Scientist: This site on Ktr system potassium uptake protein A, from Mobiluncus curtisii, mixes aromatic and methionine side chains with charged ones. How can a minibinder cover the greasy parts without stranding charges away from water?

The target is: MSIFNTNSVPEPPAHPTGNPQSAVVIGLGRFGLSMATELEASGVEVLGIDCNPEVVQRASALIRHVVRADATDKEALAQLAVDEYACGVVTIGGDLAASILSASALLTLHCPQVWAKASSVEQGEILNQMGITRVFYPESEMGLRAAHQVAQSFEDYIDLGHGFALVINQSGTALLRKDLG

The starting binder is: SPSLEMILLRVILREAAFKYIKKNTDFSPEEVEEMVDEVMDESEDGIENGDLSAVPAALERVIKRQ

Predicted structure:
């Protein structure tokens, strides 16, 4: 029931409007492959990209379209028409330069939305400064430091129990581990 | 179909569950993946309704059942 002035802050959408029809996922390690798999299960057309042929081979068993390519190579991404995908998701772990260069290439090619995994607060700051649509910090050991950065514009803090909490704002999401059990 | 934000949330929670189970048990990676599937299935309604505490609760139940 709505009443005179029972609305509080402007209502945020229950979830973002519009589900992407298509996405390119760059970096098909465990997190990236999980992302690609969940996207496909939700009806999203997915292109997976990884430079490692062994990773591509394993990913090809799980998602419909996988290409071996160097995502830091803007020309390679242009040939794959990544700008025709509704969203680009960079999930390269362990290689900061590859992550940054791949995200930069997607932005330069005008991919409509670019989401990126950050493995450190510093990486996340760079990605945000580049204009990445959304930066996320999925690694639990990073959560406390990432939450400190996100808390400057903190919109939600959700205690998950079992030593975990989630911090959400418009520019990022971070998983905290309150203890390392 | 779920939003991209919800998909990201599910993937993050799935990874958190995986790492937690792997660190706190001696199950094989394949067994851990099955346990994570159970955790996500049991907490699906909670996740969709924004009650994310359903995930740690499901973790506890799933680990105890083993």
């Amino acid at each position: 029931m709505s009443i005179f002035n029972t609305n509080s802050v402007p209502e945020p959408p229950a979830h973002p409007t519009g589900n992407p029809q298509s996405a390119v996922v760059i970096g098909l390690g465990r997190f990236g492959l999980s992302m690609a798999t969940e996207l496909e299960a939700s009806g999203v057309e997915v292109l997976g990209i990884d430079c490692n042929p062994e990773v591509v081979q394993r990913a090809s068993a799980l998602i419909r379209h996988v290409v071996r390519a160097d995502a830091t190579d803007k020309e390679a991404l242009a040939q794959l028409a990544v700008d025709e995908y509704a969203c680009g998701v960079v999930t390269i772990g362990g290689d900061l330069a590859a992550s940054i260069l791949s995200a930069s290439a997607l932005l330069t090619l005008h991919c409509p939305q670019v989401w990126a995994k950050a493995s450190s607060v510093e990486q996340g700051e760079i990605l945000n400064q580049m204009g990445i649509t959304r930066v996320f910090y999925p690694e639990s050991e990073m959560g406390l430091r990432a939450a400190h950065q996100v808390a400057q514009s903190f919109e939600d803090y959700i205690d998950l129990g079992h030593g975990f909490a989630l911090v959400i704002n418009q520019s990022g999401t971070a998983l905290l581990r309150k203890d390392l059990g | 179909s779920p939003s991209l934000e919800m998909i990201l949330l599910r993937v993050i929670l799935r990874e958190a569950a995986f790492k937690y189970i792997k660190k706190n048990t001696d199950f094989s990676p394949e067994e851990v993946e099955e346990m994570v599937d159970e955790v996500m299935d049991e907490s699906e309604d909670g996740i969709e309704n924004g009650d994310l505490s359903a995930v740690p609760a499901a973790l506890e139940r799933v680990i105890k059942r083993q």

Colleague: We can follow binder mutations, comparing each variant with the incumbent, the best design so far. All structures and effects on binding here are computed, not measured.

Scientist: What happens with Ile12 to Glu, Lys22 to Glu and Glu33 to Gln?

Colleague: This variant ranks higher and becomes the incumbent. In the binder's first helix, Glu12 keeps isoleucine's contact with target Phe31 but not Leu175. Position 33 loses its salt bridge to target Arg30, and 22 has no steady contact either way. The binder shifts, pairing its Arg14 with target Glu38, so no single mutation can take credit.

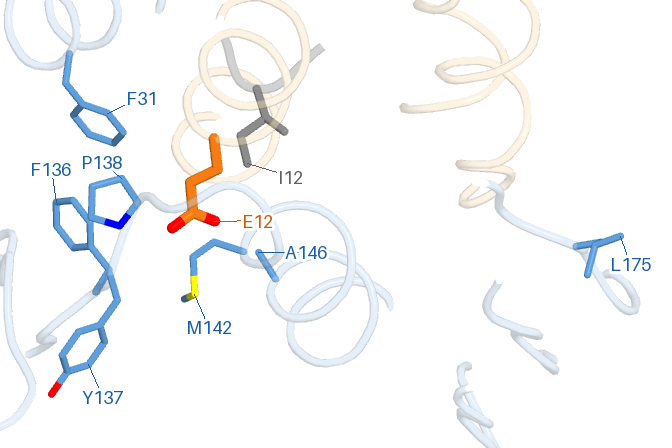
Ile12 to Glu near target Phe31 and Leu175, with the old side chain gray, the new orange and target residues blue. Throughout, dashed lines are the polar contacts of just the one model drawn; the text follows the consensus of the predictions, so the two can differ.

Scientist: And adding Pro2 to Arg, Tyr20 to Glu and Lys23 to Glu?

Colleague: The predicted effect is positive, and all three carry forward. Glu20 rests against target Phe164, whereas tyrosine had no steady partner. Arg2 only grazes target Asn19, Glu38 and Ser42, and position 23 stays free. The pose shifts, bringing binder Pro56 onto target Leu160, so broader packing may contribute.

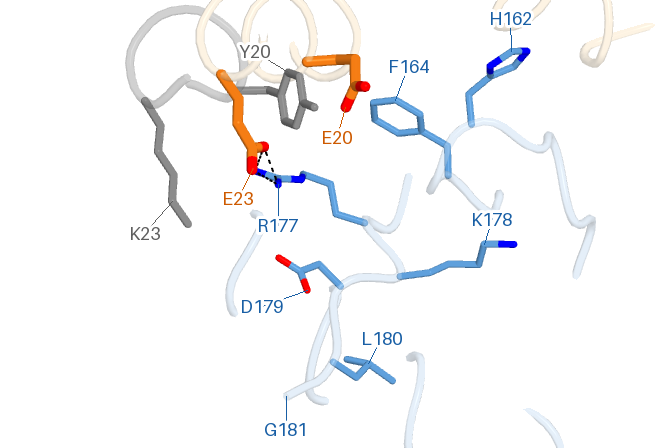
Tyr20 to Glu and Lys23 to Glu, with target Phe164 and Arg177.

Scientist: What about Glu15 to Ala with Asp37 to Asn?

Colleague: It comes out ahead in the prediction, making a new incumbent. Position 15 trades a salt bridge with target Arg30 for a backbone hydrogen bond to target Ser34, while Asn37 merely brushes target Ala41. The smaller alanine may let the helix resettle: some packing on target Trp115 goes, but binder Leu9 reaches target Met142 and binder Arg2 hydrogen-bonds to target Ser42.

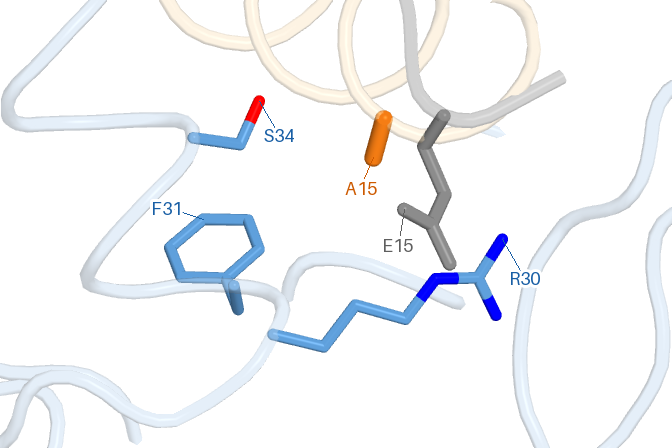
Glu15 to Ala beside target Arg30, Phe31 and Ser34.

Scientist: Suppose we revert Arg2 to Pro and Glu12 to Ile.

Colleague: That ranks far lower, with no reliable pose. In the incumbent, Arg2 bonds to target Glu38 and Ser42, while Glu12 lies against target Phe31 and Met142 and hydrogen-bonds to Thr173. Neither replacement side chain offers those polar interactions, which may matter.

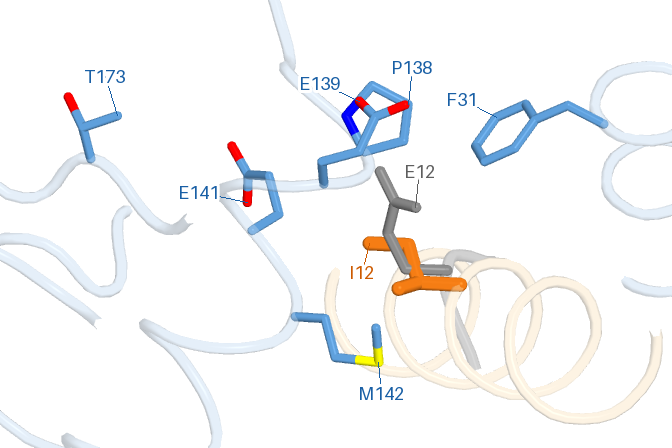
Glu12 to Ile among target Phe31, Met142 and Thr173.

Scientist: How about Glu12 to Leu, Lys19 to Glu and Glu20 to Tyr?

Colleague: They are expected to reduce affinity greatly. In a shifted pose, Leu12 moves to target Met35, Trp115 and Phe136. Tyr20 lacks the salt bridge Glu20 now makes with target Arg177. Position 19 just swaps one like-charged target neighbor, Arg30, for another, Glu139, though it gains a hydrogen bond to Ser140.

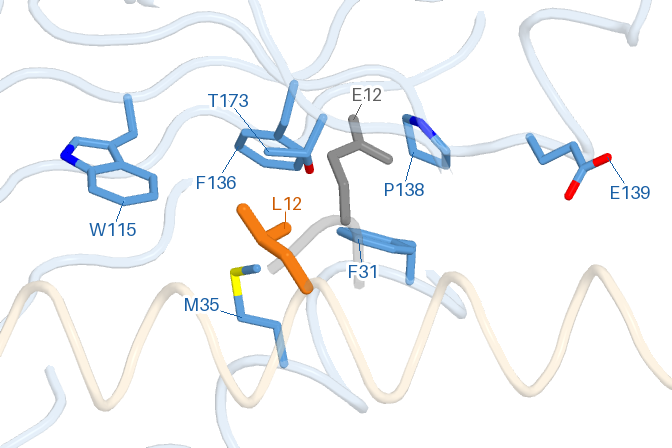
Glu12 to Leu with target Met35, Trp115 and Phe136.

Scientist: Leu4 to Met, Leu8 to Tyr and Leu9 to Gln?

Colleague: The predicted effect is strongly negative, and the placement is uncertain. The leucines cover target Trp115, Phe136 and Met142, respectively. Added polarity or altered shape plausibly suits that hydrophobic surface poorly.

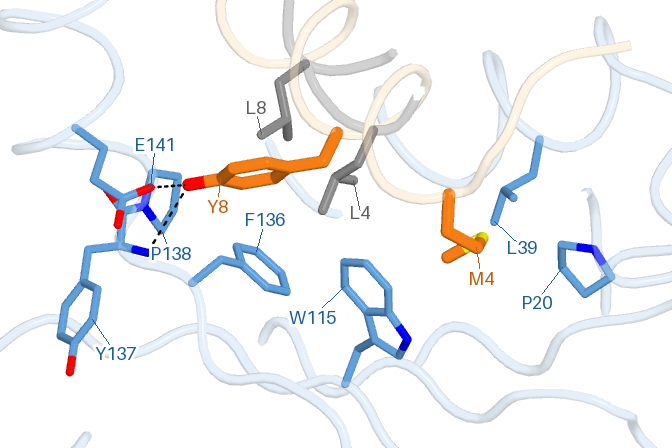
Leu8 to Tyr and Leu4 to Met near target Trp115 and Phe136.

Scientist: What do Val11 to Ile, Glu20 to Tyr and Glu34 to Arg do?

Colleague: The variant falls far behind in the prediction, without a trustworthy pose. Val11 nestles among target Phe31, Ser34, Met35 and Glu38, where extra bulk may not fit. Tyr20 again removes the charge facing target Arg177, while binder Glu34 had no steady contact to lose.

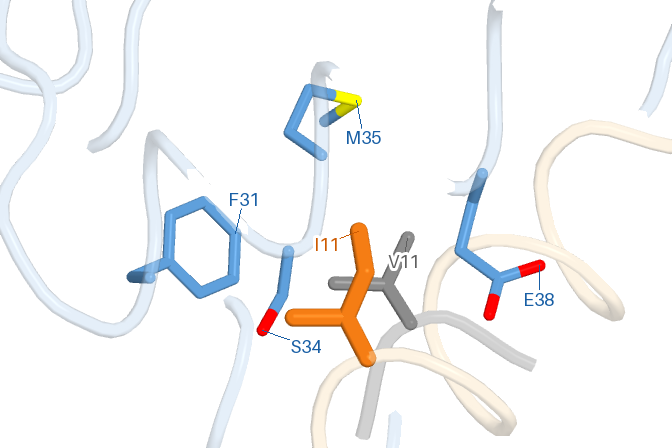
Val11 to Ile among target Phe31, Ser34, Met35 and Glu38.

Scientist: And Lys19 to Trp with Ser53 to Phe?

Colleague: It ranks about level, so the incumbent stays. Trp19 still touches target Arg30, without lysine's like charge, and position 53 moves from target Leu160 to Leu176. Gains and losses may cancel: binder Glu23 pairs with target Arg30, but binder Arg2 loses its salt bridge and Glu12 its hydrogen bond.

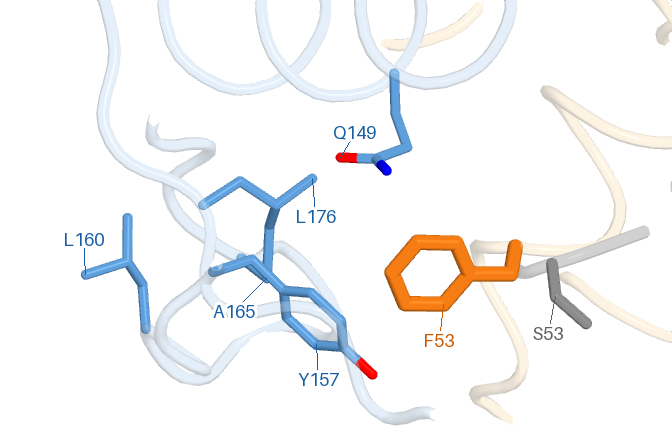
Ser53 to Phe with target Leu160 and Leu176.

Scientist: Take Arg2 to Pro, Glu20 to Phe and Leu52 to Ile.

Colleague: That ranks much lower. Phe20 spreads over target Phe164, Leu175, Leu176 and Arg177, and Ile52 firms up contact with target Gln149. The extra packing apparently cannot repay the salt bridges lost at binder positions 2 and 20.

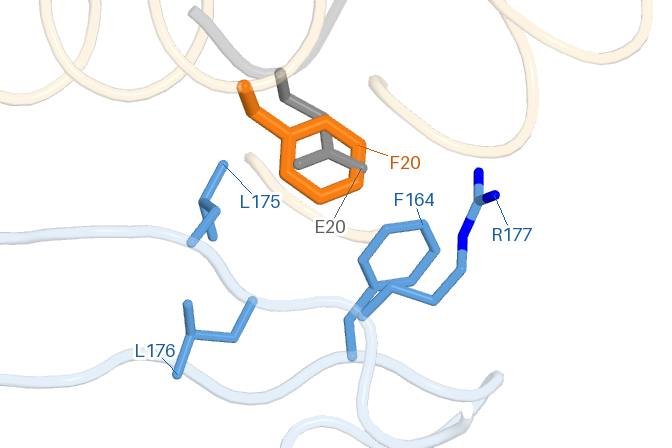
Glu20 to Phe beside target Phe164, Leu175, Leu176 and Arg177.

Scientist: What of Glu12 to Arg, Ala57 to Gly and Glu60 to Gln?

Colleague: Affinity is expected to drop sharply, and no dependable pose emerges. Arginine puts a longer, oppositely charged side chain where Glu12 meets target Thr173. Glycine removes the methyl touching target His162 and may loosen the binder's third helix. Glu60 was only marginally in contact.

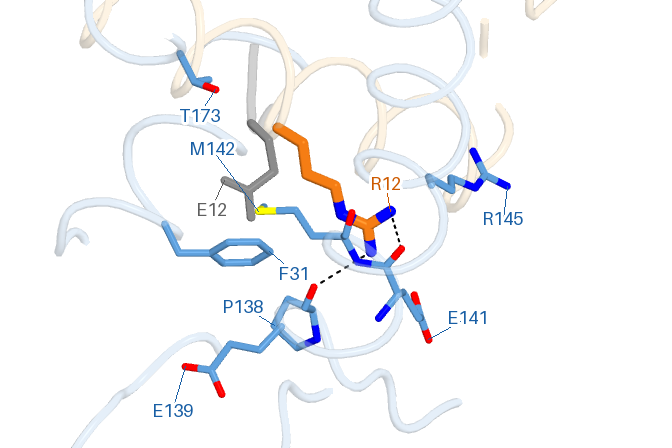
Glu12 to Arg near target Phe31, Met142 and Thr173.

Scientist: And Glu12 to Trp with Gln33 to Val?

Colleague: This comes out far behind in the prediction. Trp12 keeps target Met142 but loses Phe31 and Thr173, while Val33 keeps target Leu62 but loses the hydrogen bond to Thr37. New packing elsewhere seems not to compensate.

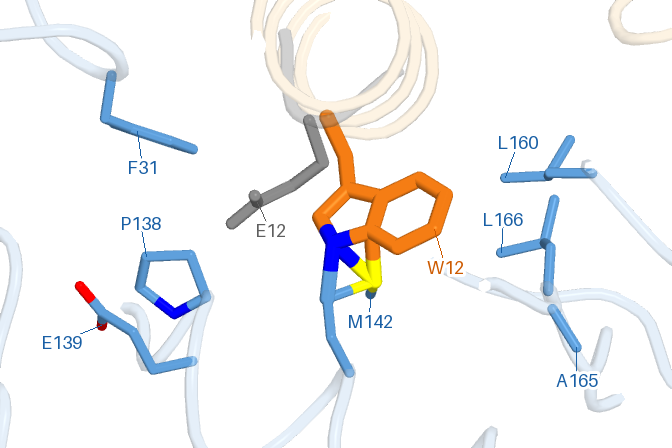
Glu12 to Trp with target Phe31 and Met142.

Scientist: How do Ile7 to Met, Ala15 to Leu and Gly50 to Glu fare?

Colleague: They rank far lower. Position 7 leaves target Asn19 for Met35, Leu39 and Trp115, Leu15 meets target Arg30 instead of Ser34, and Glu50 finds no steady partner. Binder Arg2 loses its polar bonds, suggesting that the longer side chains disturb the helix's seating.

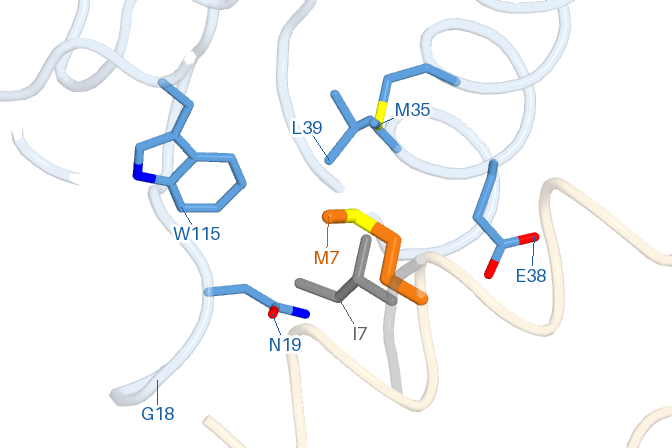
Ile7 to Met near target Asn19, Met35, Leu39 and Trp115.

Scientist: Arg2 to Glu, Glu5 to Pro and Arg14 to Gln?

Colleague: The predicted effect is heavily negative, with the pose unresolved. Both arginines pair with target Glu38, which Glu2 might repel. Proline could also distort the helix where Glu5's backbone bonds to target Arg145.

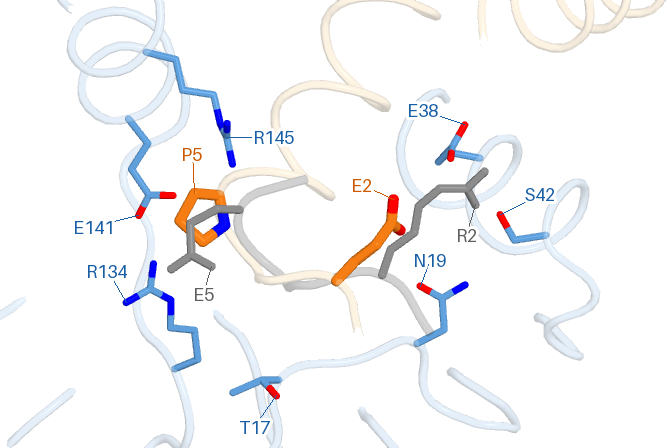
Arg2 to Glu and Glu5 to Pro, overlaid on the incumbent's pose, with target Glu38 and Arg145.

Scientist: What follows from Leu4 to Asn, Gln33 to Arg and Ala57 to Tyr?

Colleague: The variant ranks much lower and cannot be placed reliably. Asparagine probably covers target Trp115 less well than leucine, while the larger Arg33 and Tyr57 may crowd target Thr37 and His162, which their predecessors touch.

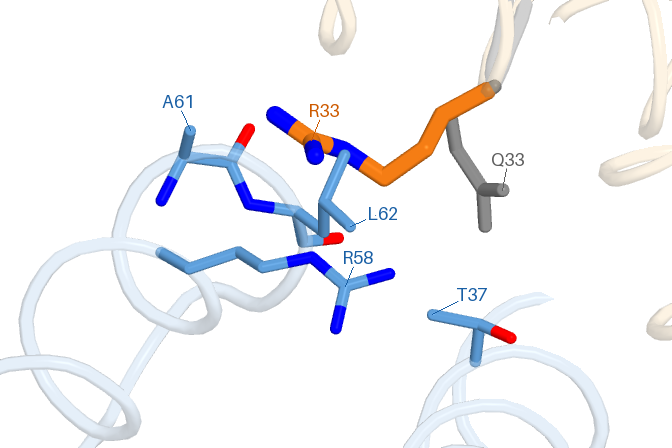
Gln33 to Arg, overlaid on the incumbent's pose, near target Thr37 and Leu62.

Scientist: Consider Leu4 to Ala, Arg10 to Ile and Arg14 to Gln.

Colleague: These are expected to reduce affinity steeply, leaving no convincing pose. Alanine offers target Trp115 less surface, and both arginines had salt bridges to target Glu38. Either kind of loss could be responsible.

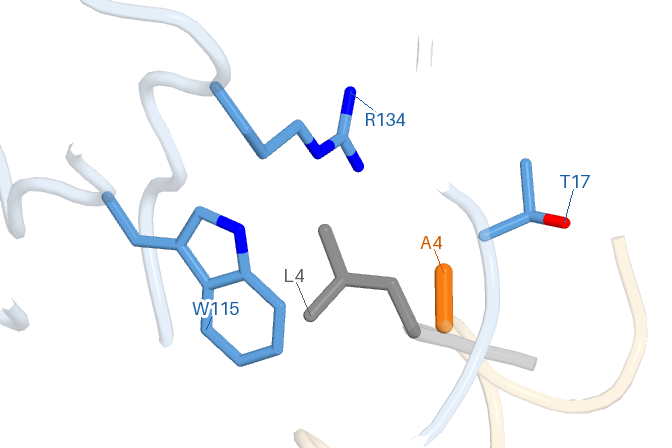
Leu4 to Ala, overlaid on the incumbent's pose, beside target Trp115 and Arg134.

Scientist: And Ser3 to Thr, Val11 to Trp and Phe18 to Val?

Colleague: It lands far behind in the prediction, its placement doubtful. Tryptophan probably overfills Val11's niche by target Phe31 and Met35, and Val18 may not reach target Leu62 as phenylalanine does. Ser3 had no steady contact.

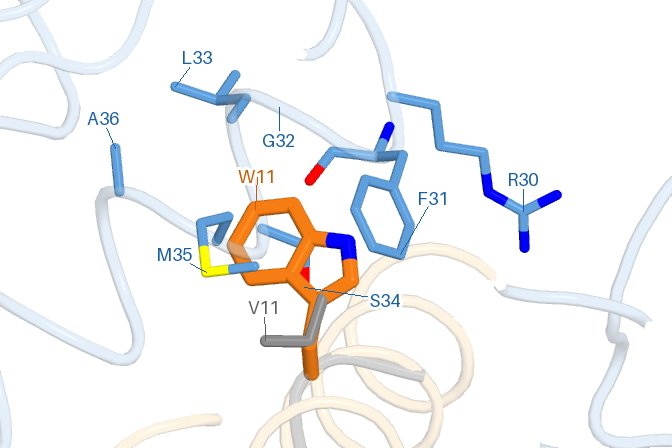
Val11 to Trp, overlaid on the incumbent's pose, with target Phe31, Ser34 and Met35.

Scientist: Which design is best overall?

Colleague: The one combining Pro2 to Arg, Ile12 to Glu, Glu15 to Ala, Tyr20 to Glu, Lys22 to Glu, Lys23 to Glu, Glu33 to Gln and Asp37 to Asn. It ranks far above the start, with a confidently predicted interface.

Its sequence is: SRSLEMILLRVELRAAAFKEIEENTDFSPEEVQEMVNEVMDESEDGIENGDLSAVPAALERVIKRQ

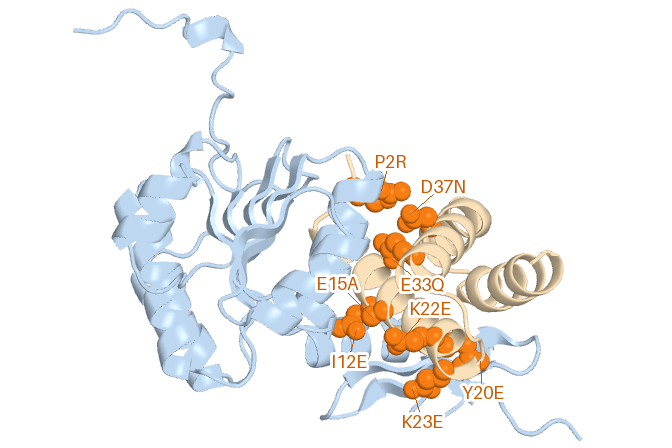
The final complex, target pale blue and binder pale orange, with side chains that differ from the start as orange spheres.

Scientist: So what does this target want?

Colleague: Since the mutations come in groups, individual roles are inferred. The predictions favor a helix with leucines at 4, 8 and 9 over target Trp115, Phe136 and Met142, and compact Val11 and Ala15 beside target Ser34. They also favor matched polar partners: binder arginines at 2, 10 and 14 for target Glu38, Glu12 for target Thr173, Glu20 for target Arg177, and Gln33 for target Thr37. Aromatics at binder positions 19 and 53 are tolerated together without gain. The changes to avoid appear to be bulk at 11 or 15, polar replacements for those leucines, and trading Glu12 or Glu20 for hydrophobic packing.